# A nanobody against a pentapeptide repeat protein

The target is a pentapeptide repeat family protein from Cyanophyceae.

Target sequence: MTQTIAQCALQGASELLSRYQRGERHFPQSCLEYAFLRGADLRGANLEGSDLHGANLRYANLRGSNLAKADLRCADLRYADLEGACLEGANLRGSLYNHSTCFPVGFDPVTAGMQPFEF

Starting nanobody, numbered sequentially along the chain: QVQLAETGGGLVQPGGARTLSCAASESTSRIRWWGWYRQAPGKPRELVAEININGDTDYGDSLKGRFTISRDNAANTVNLQMNNLAPEDTALYYCNAFVTYRYDASEYWGQGTQVTVSS

The two are predicted to dock like this:
Amino acid sequence: MTQTIAQCALQGASELLSRYQRGERHFPQSCLEYAFLRGADLRGANLEGSDLHGANLRYANLRGSNLAKADLRCADLRYADLEGACLEGANLRGSLYNHSTCFPVGFDPVTAGMQPFEF
Amino acid sequence: QVQLAETGGGLVQPGGARTLSCAASESTSRIRWWGWYRQAPGKPRELVAEININGDTDYGDSLKGRFTISRDNAANTVNLQMNNLAPEDTALYYCNAFVTYRYDASEYWGQGTQVTVSS
Repeated sequence: MTQTIAQCALQGASELLSRYQRGERHFPQSCLEYAFLRGADLRGANLEGSDLHGANLRYANLRGSNLAKADLRCADLRYADLEGACLEGANLRGSLYNHSTCFPVGFDPVTAGMQPFEF
Repeated sequence: QVQLAETGGGLVQPGGARTLSCAASESTSRIRWWGWYRQAPGKPRELVAEININGDTDYGDSLKGRFTISRDNAANTVNLQMNNLAPEDTALYYCNAFVTYRYDASEYWGQGTQVTVSS
């Protein structure tokens, strides 16, 4: 049921992006709930099991990232690029997408419970 | 449904300051992001500032330091303090809120308030 703050290896968008810019790619189980990641370059990042509930990922580049088991409920993925990303076991219920959102081959946003939101 | 009402626009001298306020029709506890966009004539709408439920902020390019966003949960408002205004800040400023409830997410916009910086 409950996960304490002490279980998060990384907290916040600022820490994530700084470490990514320094060449790190492994950020499993990060605490990124409601994070401002608009336009972020996270290609190839390992975000497995991370908490991205309600995160702003508009225009984010997530190509080839590992989002397996991530919590993406209610996240904003309009214009995001998820091509080649792993979404196995991820929870995307209530998250937003539009016609510009790129998904991995075989991923169906309707079946995943995402909401189309074109603006 | 959330209704957003902007106040504080008007005519301002170069180098001047102005505070915009946006009041929401219902409790801020469901507003995940709250913020401001602007649109100058002939230009696309652009991010000015936004603040999330945790108090984290994000700003449009080159606006951090001159513009400061804050939220007042008791007054049910989000406020934008704008300092050192210049003619290029002339625009229609829109309040924007991203609201979640259970599995649903929605985006709301105000009608906009005009800020005009004299030359």

Every structure and outcome here is a computed prediction, not a measurement.

## CDR3 beside the target's C-terminal end

The first design swaps A to W at position 105 of the nanobody, and is predicted to impair binding severely. In the starting sequence, our reference, this CDR3 alanine rests against the target's L96 while its backbone hydrogen-bonds to the target's Q115. With tryptophan, no reliable binding pose emerges. The large indole ring probably cannot fit where the loop runs so close to the target.

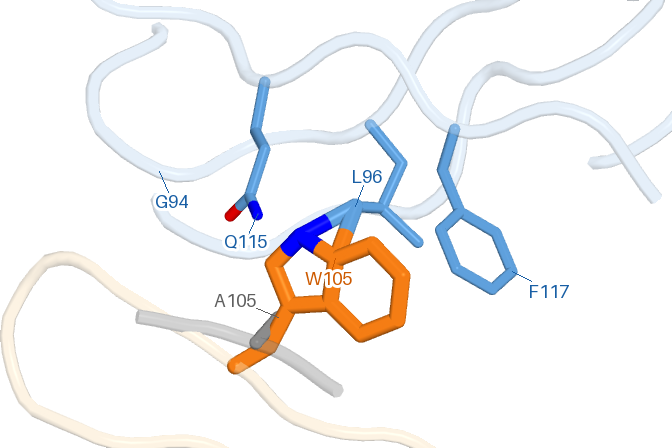
A to W at position 105, with the old side chain in gray, the new one in orange, and target residues G94, L96, Q115 and F117 in blue. Throughout, dashed lines are the polar contacts of just the one model drawn; the text counts only contacts that most of the models share.

Swapping A to D at position 105 is also predicted to impair binding heavily, and again leaves the nanobody's placement uncertain. Aspartate is much smaller than tryptophan, but it still outgrows alanine, and it would bring a charge up to the target's nonpolar L96. Stripping water from that charge may add to the cost of crowding.

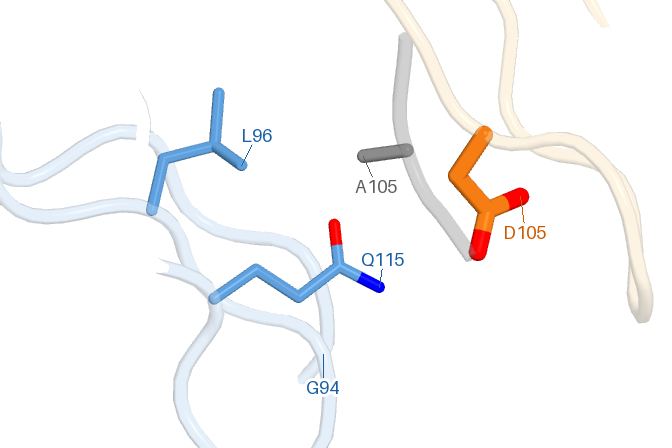
A to D at position 105, overlaid on the reference pose, with target residues G94, L96 and Q115.

Next comes E to W at position 107, which is predicted to impair binding. The reference's CDR3 glutamate forms salt bridges with the target's R58 and R78 and lies against its F117. Tryptophan could in principle stack on such neighbors, but the variant has no dependable pose. Losing the negative charge that complements the arginines is the likely problem.

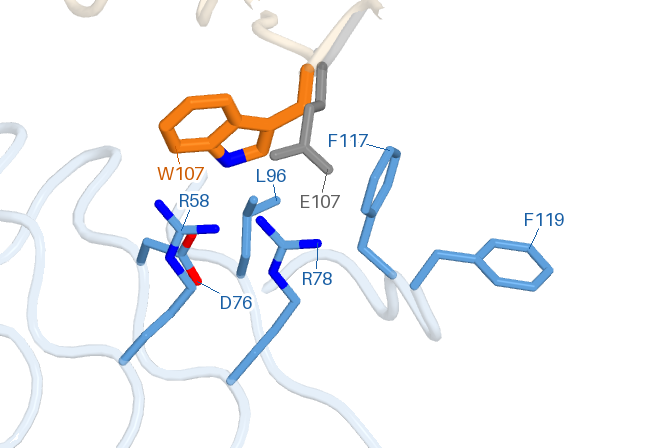
E to W at position 107, overlaid on the reference pose, with target residues including R58, D76, R78 and F117.

## The edge of CDR2 and the tip of CDR3

In CDR2, a design with D to L at position 56 is predicted to impair binding sharply. The nanobody's D56 only grazes the target's F36, and the leucine version cannot be placed with confidence. So faint a contact does not explain so large an effect, though the aspartate may help shape its own loop.

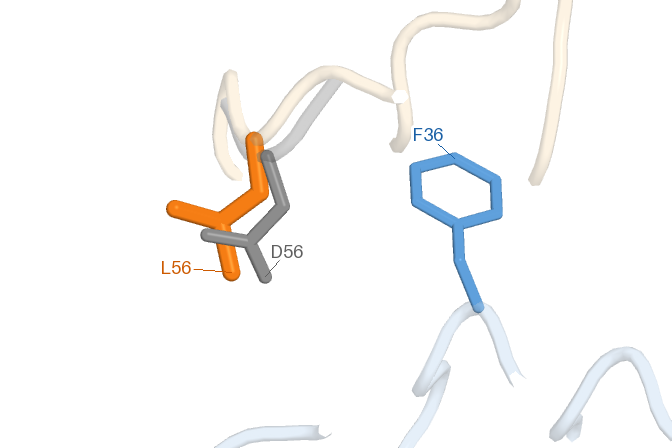
D to L at position 56, beside the target's F36.

One design combines Y to G at position 103 with D to R at position 104, and is predicted to improve binding. The old Y103 leans on the target's R93 and makes a backbone hydrogen bond to its Q115, whereas glycine merely brushes target residues C74, R93 and G94. At position 104, a hydrogen bond to Q115 gives way to packing against it. The nanobody's framework residue Y37 also gains a hydrogen bond to the target's R38.

Glycine's flexibility or the reversed charge may help CDR3 settle, but neither swap can be credited alone. Both carry forward into the new reference.

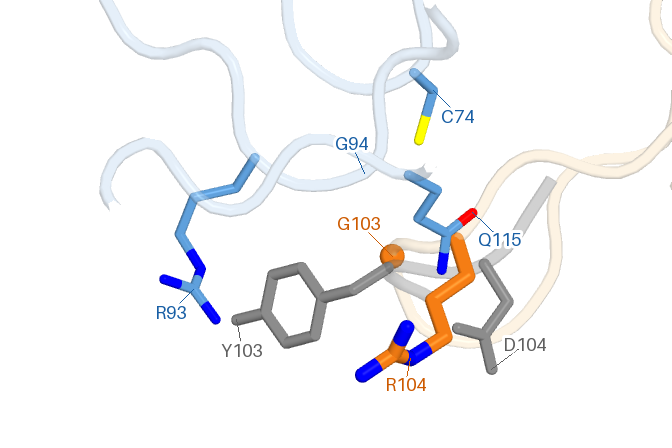
Y to G at position 103 and D to R at position 104, with target residues C74, R93, G94 and Q115.

Against this reference, N to G at position 52 is predicted to impair binding. The CDR2 asparagine hydrogen-bonds to the backbone of the target's Y34 and sits against its F36. Glycine gives up the bond and hardly reaches the ring, which plausibly accounts for the decline. The nanobody's E50 picks up a salt bridge to the target's R58, apparently too little to compensate.

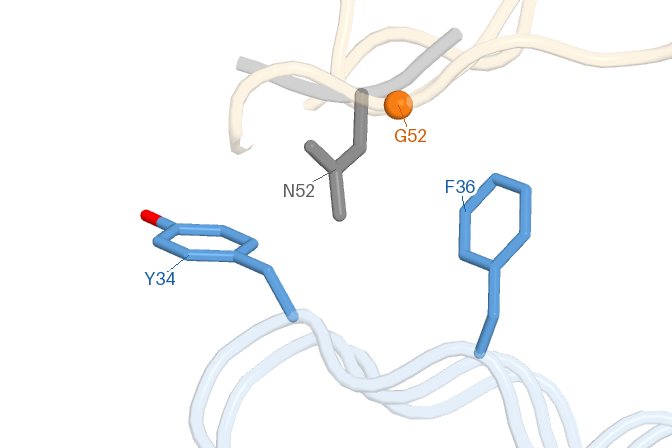
N to G at position 52, with target residues Y34 and F36.

Changing R to L at position 104 is predicted to leave binding about the same. Leucine lies against the target's Q115 as arginine does, and the salt bridge from the nanobody's E50 to the target's R58 appears here too. A positive charge at position 104 therefore seems dispensable. With no clear gain, the reference keeps arginine.

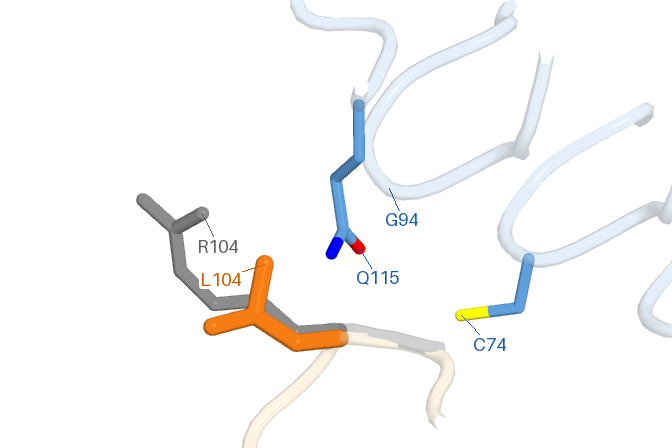
R to L at position 104, with target residues C74, G94 and Q115.

## The surfaces around the target's L96 and F36

A swap of F to L at position 98 is predicted to impair binding greatly. The CDR3 phenylalanine presses against the target's D76 and L96, and with leucine there is no trustworthy pose. Both side chains are hydrophobic, so the reach and flat face of the ring are probably what suit this spot.

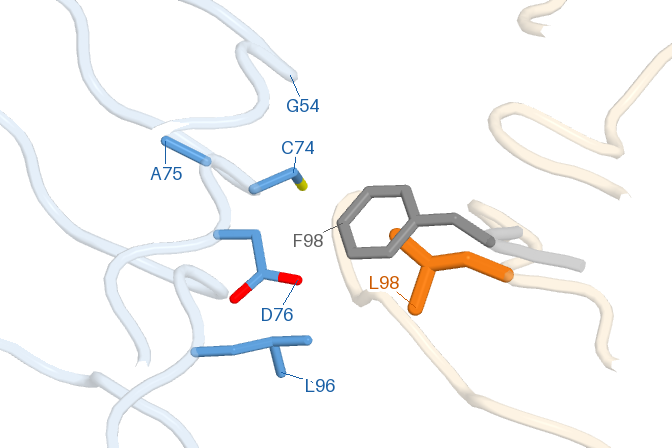
F to L at position 98, with target residues including C74, D76 and L96.

Pairing A to I at position 105 with S to D at position 106 is predicted to impair binding severely. In the current reference, A105 nestles against the target's C74 and L96, while S106 just skims its F117. The variant's binding geometry is unresolved. A branched isoleucine may crowd the site, in keeping with the earlier swaps at position 105, but the added aspartate could contribute too.

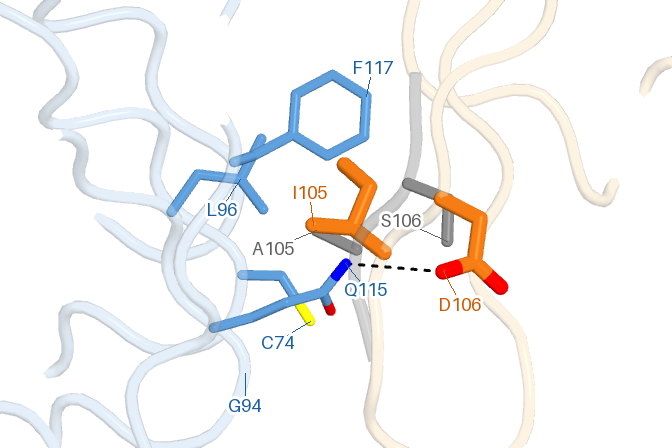
A to I at position 105 and S to D at position 106, with target residues C74, G94, L96, Q115 and F117.

Another design joins N to H at position 52 with R to T at position 104, and is predicted to impair binding by a wide margin. It replaces both the asparagine that bonds to the target's Y34 backbone and the arginine resting on the target's Q115, and no convincing pose results. Position 104 tolerates leucine, which casts suspicion on the histidine, although this design cannot separate the effects.

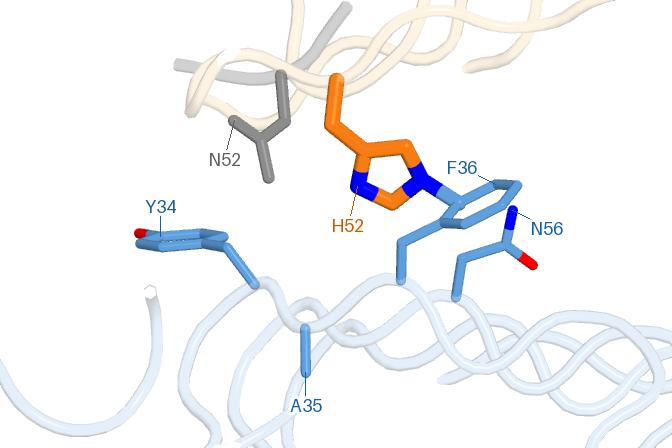
N to H at position 52, with target residues Y34, A35, F36 and N56.

Together, W to D at position 33 and T to M at position 57 are predicted to impair binding strongly. In CDR1, W33 spreads across target residues F36, G54, A55, N56 and D76, of which aspartate retains only F36. Position 57, in CDR2, scarcely meets F36 with either side chain.

Elsewhere, the nanobody's R32 gains contact with the target's G54 and a hydrogen bond to its C74 backbone, while the nanobody's D56 and A105 lose their packing against F36 and C74, respectively. Removing the broad indole surface looks like the main cause, but the methionine is not tested separately.

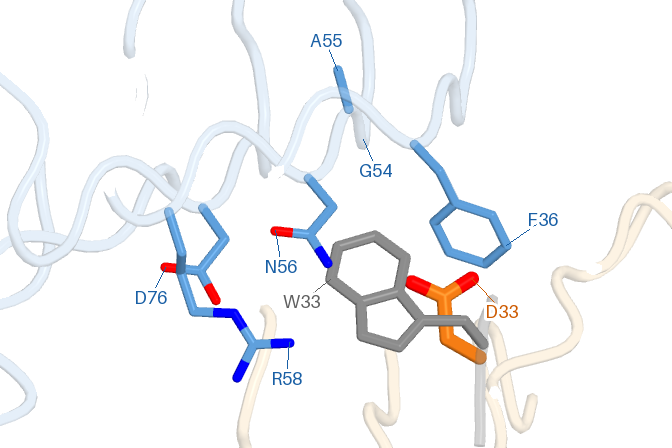
W to D at position 33, with target residues including F36, G54, N56 and D76.

## Near the target's Y34 and along CDR3

The conservative swap of R to K at position 32 is predicted to improve binding. Arginine at this CDR1 position both touches the target's Y34 and hydrogen-bonds to it, while lysine keeps only the packing. The nanobody's D56 also loses its packing against the target's F36. These losses do not explain the gain. K32 carries forward, and this design becomes the reference.

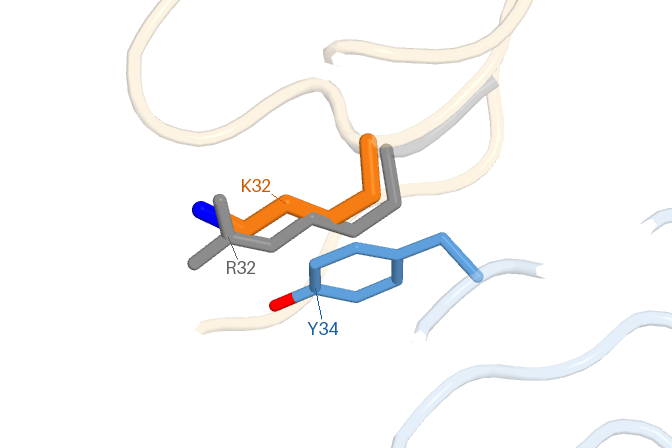
R to K at position 32, beside the target's Y34.

Back in CDR3, A to F at position 105 is predicted to impair binding drastically. Alanine's methyl group fits against the target's C74 and L96, whereas the phenylalanine variant finds no well-defined pose. Taken with the tryptophan, aspartate and isoleucine designs, this suggests too little room for a larger side chain, even a hydrophobic one.

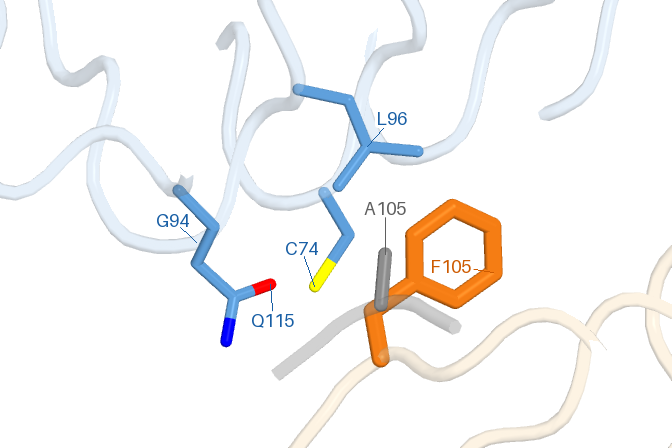
A to F at position 105, with target residues C74, G94, L96 and Q115.

Next door, S to T at position 106 leaves predicted binding essentially unchanged. Either residue makes only glancing contact with the target's F117, so threonine's extra methyl group seems to have little to grip or collide with. Serine stays in the reference.

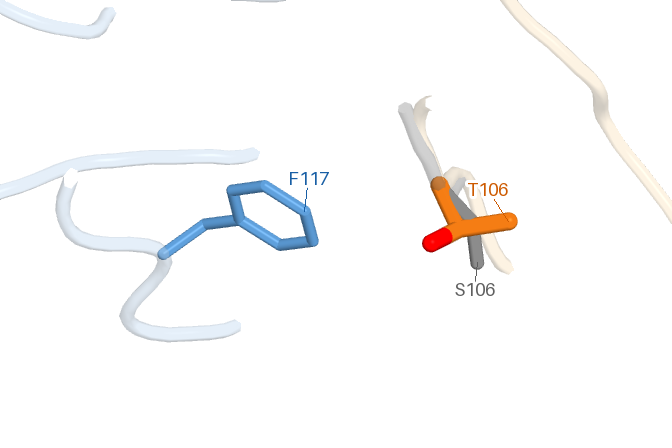
S to T at position 106, beside the target's F117.

With N to W at position 52, the design is predicted to impair binding severely. Tryptophan is unlikely to reproduce the compact asparagine's hydrogen bond to the target's Y34 backbone while fitting beside its F36, and the modelled complex is unreliable. Glycine and the histidine-containing design also fall behind, which points to a need for both asparagine's size and its amide.

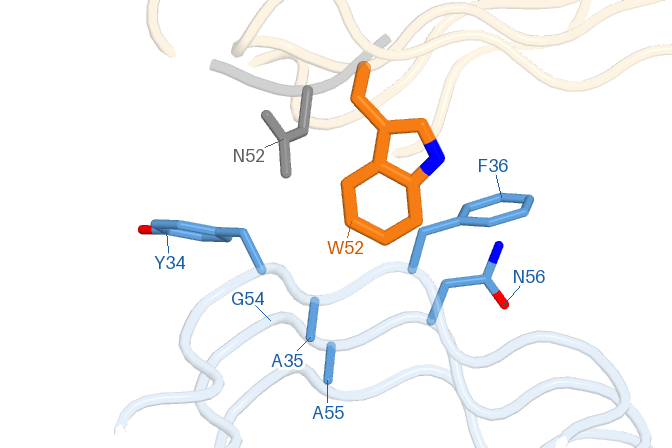
N to W at position 52, with target residues including Y34, F36, G54 and N56.

## CDR3 against the target's C74

Swapping T to I at position 100 is predicted to improve binding. Both side chains sit against the target's C74, and the nanobody's A105 now gains a hydrogen bond from its backbone to that of the target's G94. Isoleucine keeps threonine's branch at the beta carbon but replaces the hydroxyl with an ethyl group. That may suit the fairly nonpolar cysteine and seat the loop more snugly. This design is the new reference.

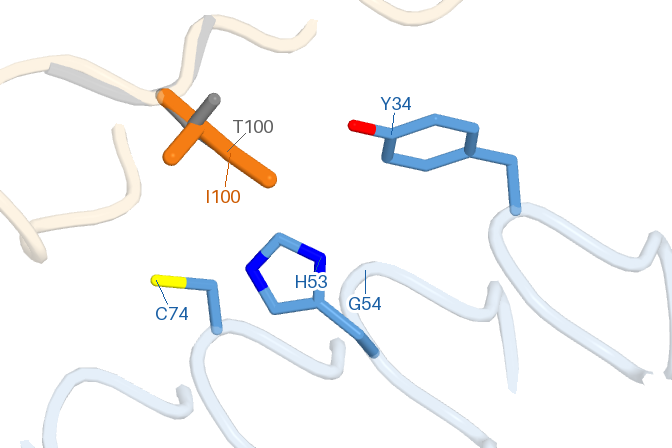
T to I at position 100, with target residues Y34, H53, G54 and C74.

Going from I to L at position 100 is predicted to impair binding. Leucine still contacts the target's C74, but the backbone hydrogen bond between the nanobody's A105 and the target's G94 disappears. Leucine is just as large as isoleucine but branches farther from the backbone. Since threonine also does less well, the position seems to favor beta branching and nonpolar character together. Isoleucine stays.

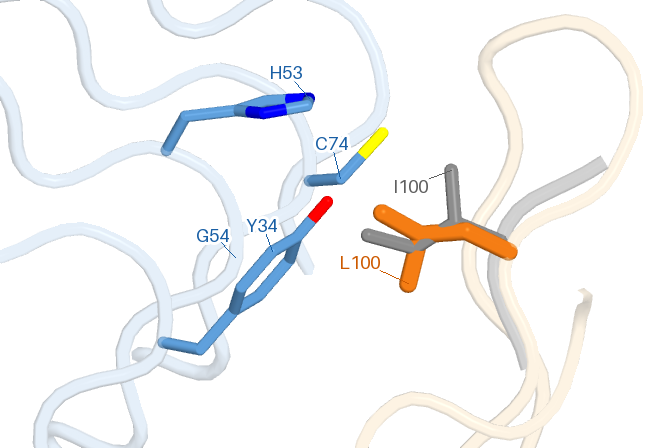
I to L at position 100, with target residues Y34, H53, G54 and C74.

## The whole interface

The best design carries R to K at position 32, T to I at position 100, Y to G at position 103 and D to R at position 104. Together these swaps are predicted to improve binding greatly over the starting nanobody, and the interface is modelled with confidence.

Its sequence: QVQLAETGGGLVQPGGARTLSCAASESTSRIKWWGWYRQAPGKPRELVAEININGDTDYGDSLKGRFTISRDNAANTVNLQMNNLAPEDTALYYCNAFVIYRGRASEYWGQGTQVTVSS

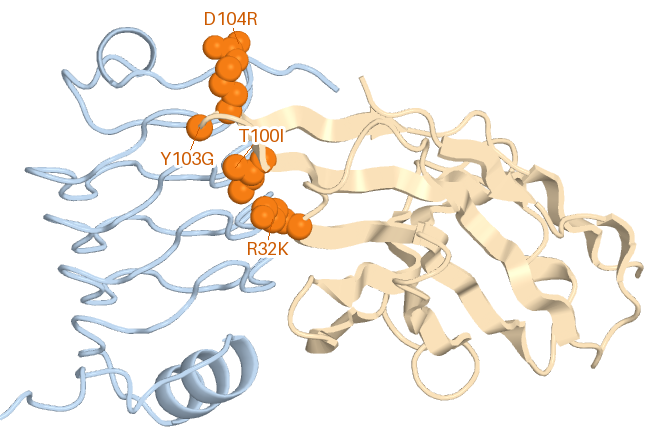
The final complex, with the target in pale blue, the nanobody in pale orange, and side chains that differ from the start as orange spheres.

The predictions favor a binder that covers the target's aromatic Y34 and F36 with CDR1 and CDR2. That means a broad ring at W33 and a compact hydrogen-bonding amide at N52, with lysine preferred over arginine at position 32. The nanobody's Y37, E50, I53 and D58 add modelled contacts, though no swap tests them.

In CDR3, the favored set is an aromatic F98 against the target's D76 and L96, a nonpolar, beta-branched I100 against its C74, and an acidic E107 facing its R58 and R78. A small A105 appears to let the loop's backbone reach the target's G94 and Q115. The nanobody's G103 and R104 are favored as a pair, and there is some latitude for leucine at position 104 or threonine at position 106.

The predictions argue against enlarging the nanobody's A105, removing the rings at positions 33 and 98, or replacing N52, D56 or E107, with the evidence for position 33 coming from a paired swap. Extra hydrophobic bulk is no general recipe on this surface, where the favored side chains seem to be those that match the local shape and preserve the backbone hydrogen bonds.